Fitting a minibinder to a Nocardia oxidase family protein

One aspartate stood out at this site, a lone acidic residue on a loop beside a largely hydrophobic stretch of β-strands. It belonged to our target, a pyridoxamine 5'-phosphate oxidase family protein from Nocardia.

The target sequence, possibly just one domain, was: MAAAQVRTSCTTEREYDPVLSHGSMVLSRYGPSEEAVTEVPGSERTPAHGAGTRLTVGIERAEALRLLAAAPFGRIVFTHDALPAVRPVNHLIGADGSIIFCTRLSAGLVPALGRSVIVAYQADDIDPVRRTGWSVLAIGPAHAIAAGDLAAEYARRLGTWDDPAGAVLGMEPTLVSGTRMIEEVAV

The binder, a 69-residue helical miniprotein, began as: DDEERLRELERLMKQLEEQREANQAELARRLGGMSDDEAEAFLANVARLSEEFFDAMFAVIREHLDELR

In silico complex, binder last:
């Protein structure tokens, strides 16, 4: 028995039916400008009386990362056997700004521990009644964090302890794209 | 800094393109193992979904690149 039984255990995945949320959630480019809301010639919308119209606006990188860091969990978006896949996971933000999560390894996510793979990571907090809130998407390379004290500490903080089925991954948020949905106040 | 951001996004685009090419090679390998009927259904649905995923990711990156340029 080699003492190198590397701790790859992690079970922070939330069990979730794979639902391809067709993301016509187009971040940042579907929001009207702040100024366009007050007078929209030829495109007057008829919001429900007293309900107002929603606006979508972009979020600066630093604020988007802060929102993502505070979110209780997110979704890793990747390819598995050449098909898109989505897996809900708990996450942390590492000292270097990486998004840290724990999940079972799969052929499509980190097939070889010496390589990285481009993934997307999404988190949101949307009030389904008011239809307001925010959504943040990060895109960048993900890689396995080598077994050792750091990986063990991350796994403990993610709420997974001594589960042999998972691995701790870090993702660099090279691109961060955020959107807020705000209820327009009728004037 | 905008120049550093631009270089980072261009590197991300290149890495994603390499990943797309590897994905296309895997799709081609799977097609070679299919009957004609299986291949037709696969191309009509599965390959298209894979390309839509990459197209969506490229669109987000490209939008940010255009803002910097």
């Amino acid at each position: 028995m080699a003492a190198a039984q590397v701790r790859t255990s992690c079970t922070t995945e939330r069990e979730y039916d794979p639902v391809l949320s067709h993301g016509s959630m187009v971040l940042s480019r579907y929001g009207p400008s702040e100024e366009a809301v007050t007078e929209v010639p030829g495109s007057e919308r008829t919001p429900a009386h007293g309900a107002g119209t929603r606006l979508t606006v972009g979020i600066e990188r630093a604020e988007a990362l802060r929102l993502l860091a505070a979110a209780p969990f997110g979704r890793i978006v990747f390819t598995h056997d050449a098909l898109p896949a989505v897996r809900p996971v708990n996450h942390l933000i590492g000292a270097d700004g990486s998004i840290i999560f724990c999940t079972r390894l799969s052929a499509g996510l980190v097939p070889a521990l010496g390589r990285s793979v481009i993934v997307a990571y999404q988190a949101d907090d949307i009030d389904p009644v008011r239809r307001t809130g925010w959504s943040v998407l990060a895109i960048g390379p993900a890689h396995a964090i080598a077994a050792g004290d750091l990986a063990a500490e991350y796994a403990r903080r993610l709420g997974t302890w001594d589960d042999p089925a998972g691995a701790v991954l870090g993702m660099e948020p090279t691109l961060v794209s955020g959107t807020r949905m705000i209820e327009e106040v009728a004037v | 800094d905008d120049e550093e951001r631009l270089r980072e996004l261009e590197r991300l685009m290149k890495q994603l393109e390499e990943q797309r090419e590897a994905n296309q090679a895997e799709l081609a390998r799977r097609l070679g193992g299919m009957s004609d009927d299986e291949a037709e259904a696969f191309l009509a649905n599965v390959a298209r979904l894979s390309e839509e995923f990459f197209d969506a990711m490229f669109a987000v990156i490209r939008e940010h690149l255009d803002e910097l340029r």

All structures and changes in binding were computed, and none was checked by experiment. The starting design could not be placed reliably on the target. A script chose substitutions in the binder, making each variant from the running best and comparing it with that design.

We began with N23Q/V46D/F53I, which was predicted to stabilize the complex and became the running best. The binder now had a defined position. Its Q23, on helix 1, hydrogen-bonded to the target's T79. On helix 2, D46 lay against target L83, and I53 nestled among V77, T79 and P84. A compact hydrophobic side chain plausibly suited that patch, though the three substitutions shared the credit.

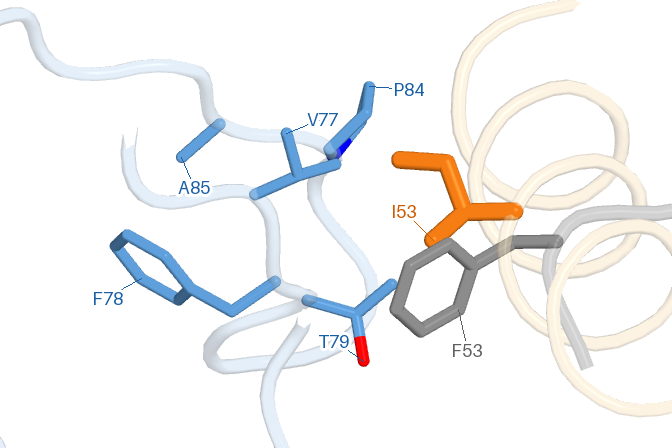
F53I beside target V77, F78, T79, P84 and A85, with the old side chain gray, the new one orange and target residues blue. Throughout, dashed lines are the polar contacts of just the one model drawn; only those that persist from model to model count as bonds in the text.

L27V, on helix 1, was expected to give a stronger binder and was carried forward. Valine touched the target's A82, as leucine had. The binder's Q23 and F42 also reached A82, although Q23 lost its bond to the T79 backbone and binder L12 left target I139. Perhaps the shorter side chain let the loop sit closer.

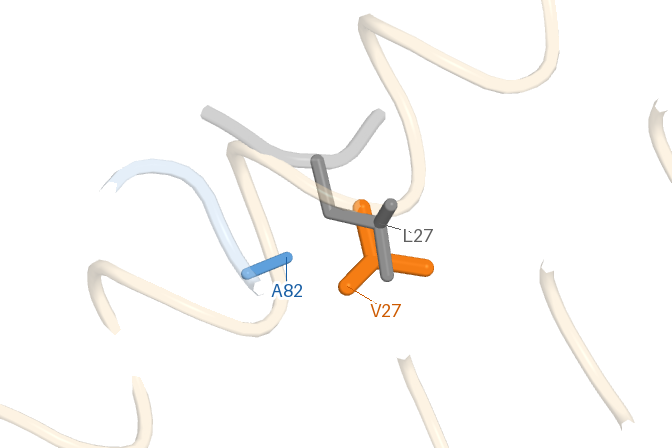
L27V next to target A82.

Then came S50I/M57L/H64V, all on helix 2, predicted to be severely deleterious and discarded. No reliable placement remained. The binder's S50 had hydrogen-bonded to the backbone of target A82, which an isoleucine side chain cannot do. M57 had rested on target A120 and I139, and H64 on L175 and S177. Shorter, branched replacements may have fitted poorly, but any of the three could have been responsible.

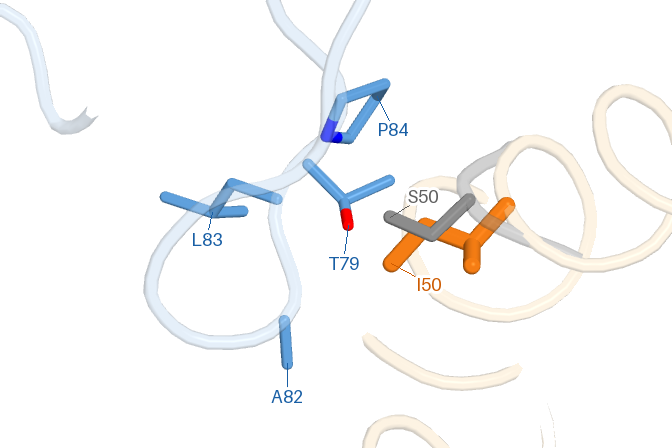
S50I among target T79, A82, L83 and P84.

Q15W/L16M, on helix 1, was expected to be a far weaker binder and was dropped. Both original residues had leaned on the target's I118, and the variant had no dependable binding position. Tryptophan's bulk was a plausible cause, though it was not tested alone.

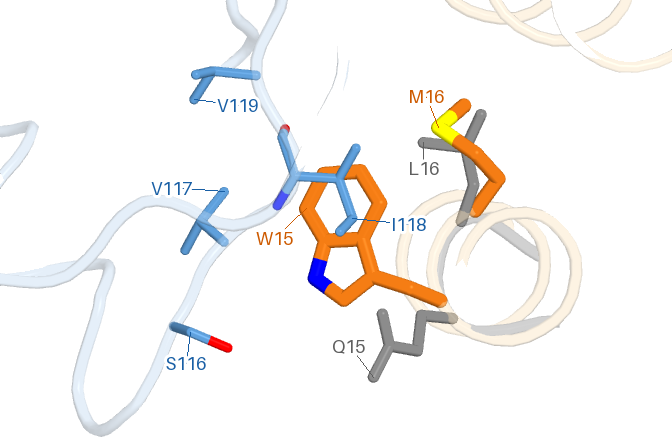
Q15W/L16M laid onto the earlier design's pose, near target S116, V117, I118 and V119.

With E26A/F54L, the prediction was a more stable complex, and this became the running best. On helix 1, E26 had put a negative charge beside the target's aspartate, D81. Alanine kept the contact without the repulsion, and the binder's R29 and R30 now formed salt bridges with D81. Binder L12 also regained target I139. On helix 2, L54 only grazed target T79, where phenylalanine had packed. Charge relief seemed the likelier explanation, but it was not isolated.

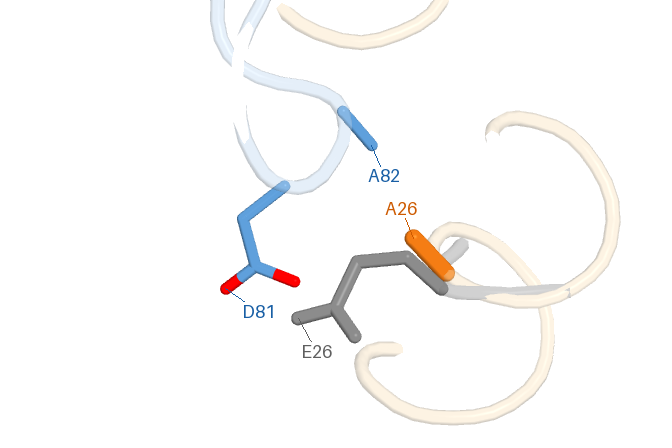
E26A near target D81 and A82, with the old binder laid onto the new pose.

L16M/L49K was predicted to be beneficial, and both substitutions were kept. M16, on helix 1, still lay on the target's I118, and K49, on helix 2, on P84. Lysine can pack with its carbon chain while leaving its charge in water. Elsewhere, binder A26 gained contact with target A82, L54 with T79, and M57 with I118, suggesting a snugger fit overall.

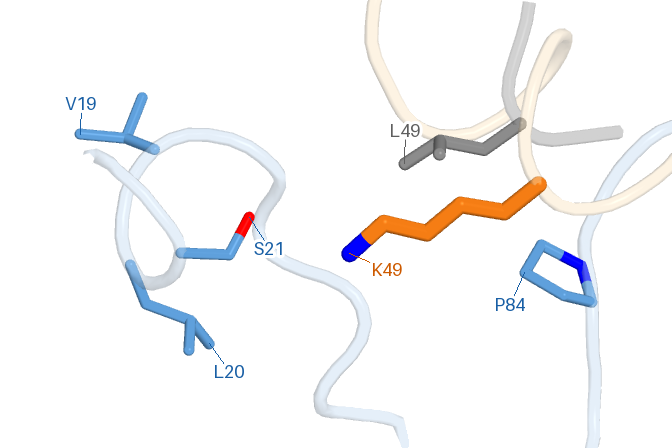
L49K with target V19, L20, S21 and P84.

Next, on helix 2, S50T/D55Q was predicted to destabilize the complex greatly and was set aside. The binder's S50 had hydrogen-bonded to the backbone at both target A82 and L83. Threonine kept only the A82 bond, though binder Q23 gained one there too. Position 55 made no lasting contact either way, so I suspected that threonine's extra methyl group fitted badly against the loop.

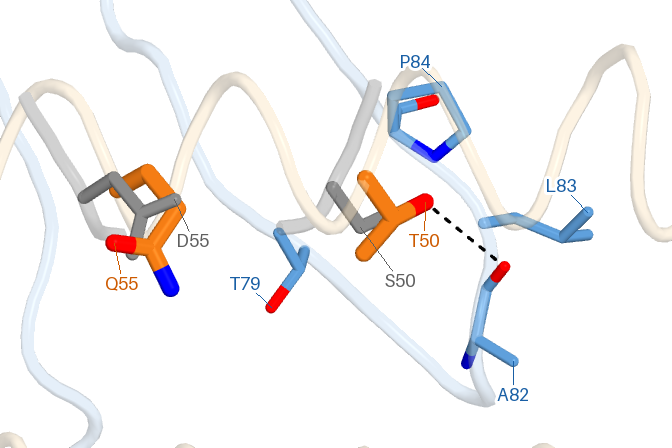
S50T/D55Q, with target T79, A82, L83 and P84 drawn.

For E8N/Q19N/K49M we got a weaker predicted binder, so the running best stayed. On helix 1, position 8 still only brushed target T174, and N19 preserved glutamine's packing and backbone hydrogen bond at I118. M49 still touched target P84. The visible loss was the bond from binder S50 to the target's L83 backbone, perhaps reflecting a small shift of the whole binder.

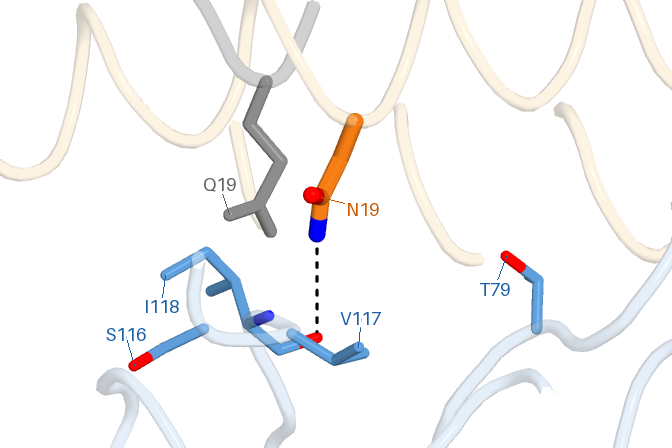
Q19N near target T79, S116, V117 and I118.

K49M/A59N/E63A, on helix 2, was predicted to be deleterious and was not kept. Methionine again covered the target's P84, and positions 59 and 63 stayed off the interface. However, binder V60 lost target L137, and H64 lost S177. Asparagine favors helices less than alanine does, so N59 may have loosened that end.

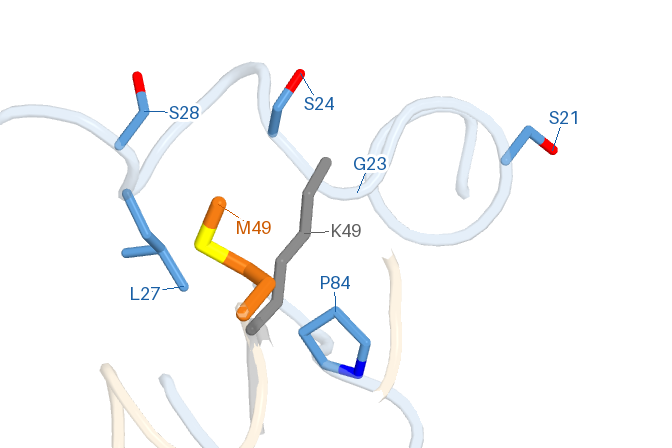
K49M with target S21, G23, S24, L27, S28 and P84.

The pair Q19N/S50T was expected to bind far more weakly and was rejected. It could not be positioned with any certainty. Both substitutions altered side chains that bonded to the target's backbone, Q19 at I118 and S50 at A82 and L83. Such bonds depend on distance and angle, so even conservative replacements may have been costly.

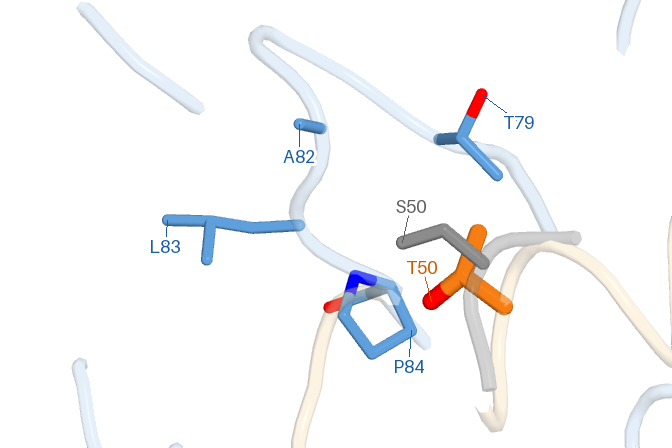
S50T laid onto the earlier design's pose, beside target T79, A82, L83 and P84.

Q19N/K49M was predicted to destabilize the complex sharply, leaving the running best in place. The original residues had met target I118 and P84, but now no trustworthy arrangement emerged. Asparagine's shorter reach or the loss of lysine's charge might have mattered. Oddly, the same pair had kept its contacts and suffered less alongside E8N, a difference the contacts did not explain.

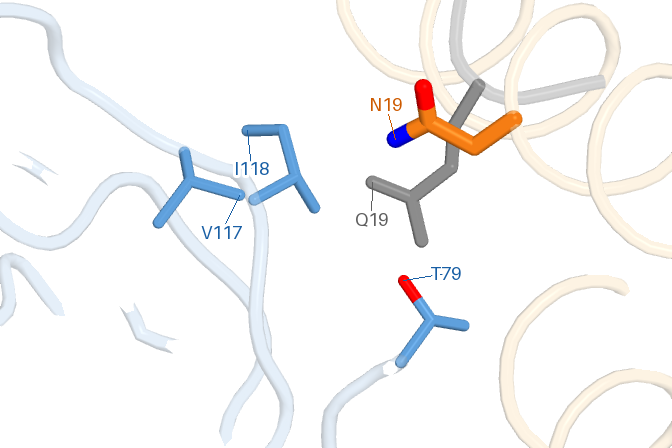
Q19N beside target T79, V117 and I118.

L6I/M16L, on helix 1, was predicted to be neutral and was not adopted. Position 6 had no stable contact, and leucine at 16 packed on target I118 as methionine had. Binder S50 gained packing on target A82, while L12, A26 and L54 lost theirs on I139, A82 and T79, respectively. Position 16 apparently accepted either side chain, hinting that lysine had mattered more in L16M/L49K.

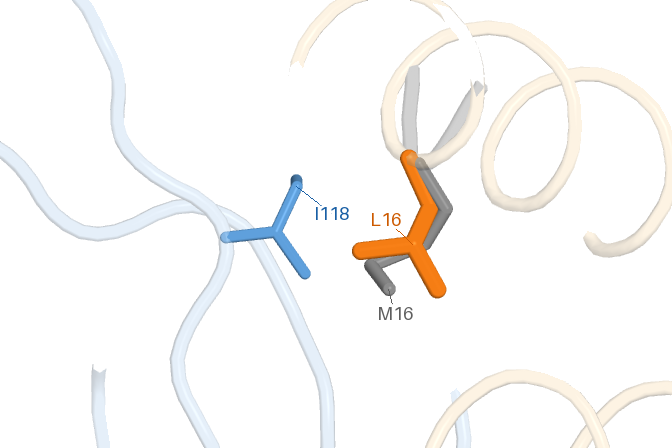
M16L next to target I118.

E52Q, on helix 2, left predicted binding about the same, and the running best stood. Neither side chain held a contact with the target, so this charge seemed to matter little.

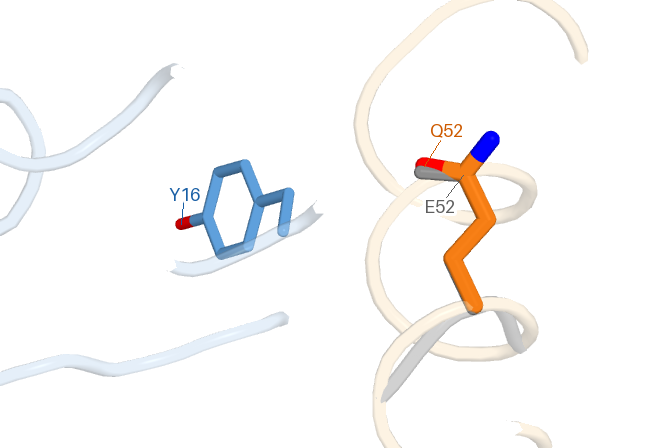
E52Q and target Y16, with the old binder laid onto the new pose.

For E8K/D46N, the expectation was a much weaker binder, and it was discarded. K8, on helix 1, still only skimmed target T174. On helix 2, N46 kept target L83 but lost P84. Binder S50 lost its bond to the L83 backbone, while Q23 gained one to that of A82. Both substitutions made the binder more positive, but neither charge nor the altered loop contacts could be singled out.

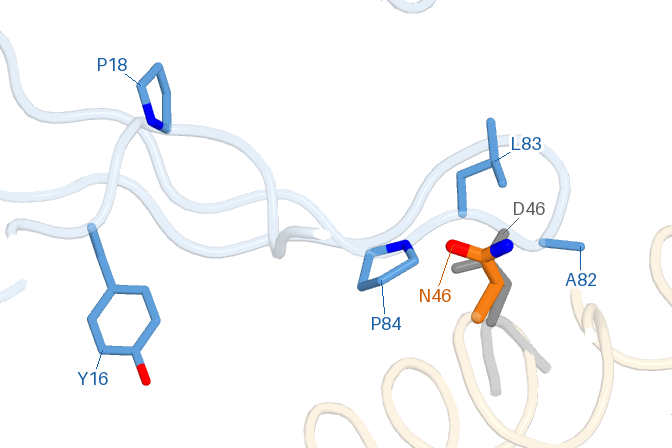
D46N with target Y16, P18, A82, L83 and P84.

Q15Y/A26G/R30H, on helix 1, was predicted to be strongly deleterious and was dropped. No convincing placement was found. The binder's R30 had formed a salt bridge and a backbone hydrogen bond with target D81 while packing on L83, and histidine, shorter and mostly uncharged, was unlikely to manage all that. Glycine removed the methyl group that touched target D81 and A82 and may have weakened the helix. Tyrosine added bulk where Q15 had met target I118.

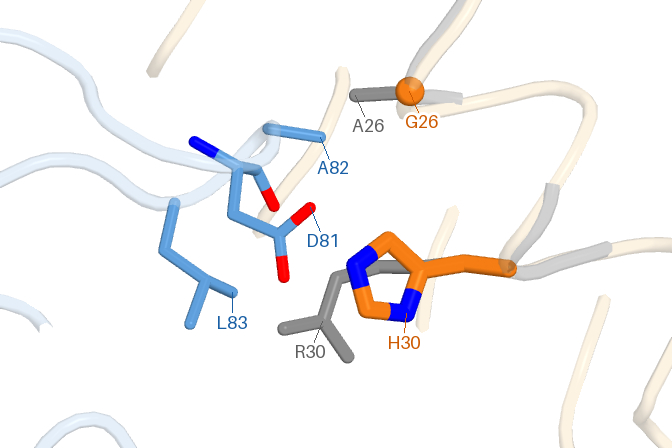
R30H and A26G laid onto the earlier design's pose, near target D81, A82 and L83.

The best design overall thus carried L16M/N23Q/E26A/L27V/V46D/L49K/F53I/F54L. It was expected to be a far stronger binder than the start, and its interface was modelled with confidence.

Its sequence was: DDEERLRELERLMKQMEEQREAQQAAVARRLGGMSDDEAEAFLANDARKSEEILDAMFAVIREHLDELR

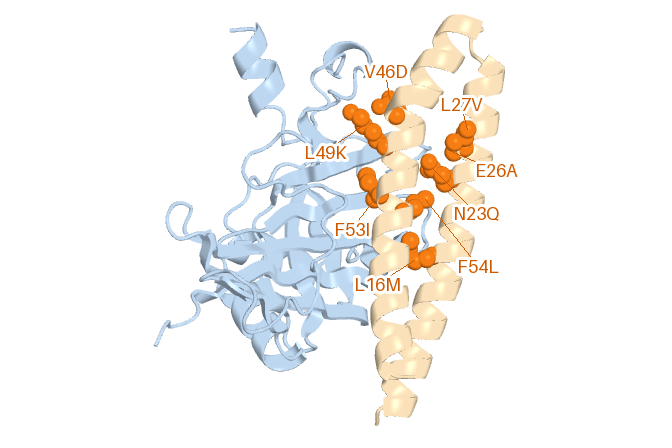
The final complex, with the target pale blue, the binder pale orange and side chains that differ from the start as orange spheres.

So what did this target want? Around its D81 loop, the predictions favored arginines at binder positions 29 and 30, alanine rather than an acid at 26, and valine rather than leucine at 27. They favored serine at 50 and glutamine at 19 for hydrogen bonds to the target's backbone, with D46 and K49 flanking its P84.

Along the strands, the favored design offered hydrophobic side chains. Binder I53 and L54 covered the target's T79 region, L12 and methionine or leucine at 16 met I118, and L9, M57, V60 and I61 spanned the patch around I139 and L175, with H64 at its edge.

The predictions argued against aromatic residues at binder position 15, asparagine at 19 or 46, methionine at 49, and β-branched residues at 50. Those substitutions were only ever tried in combination, so each warning remained an inference.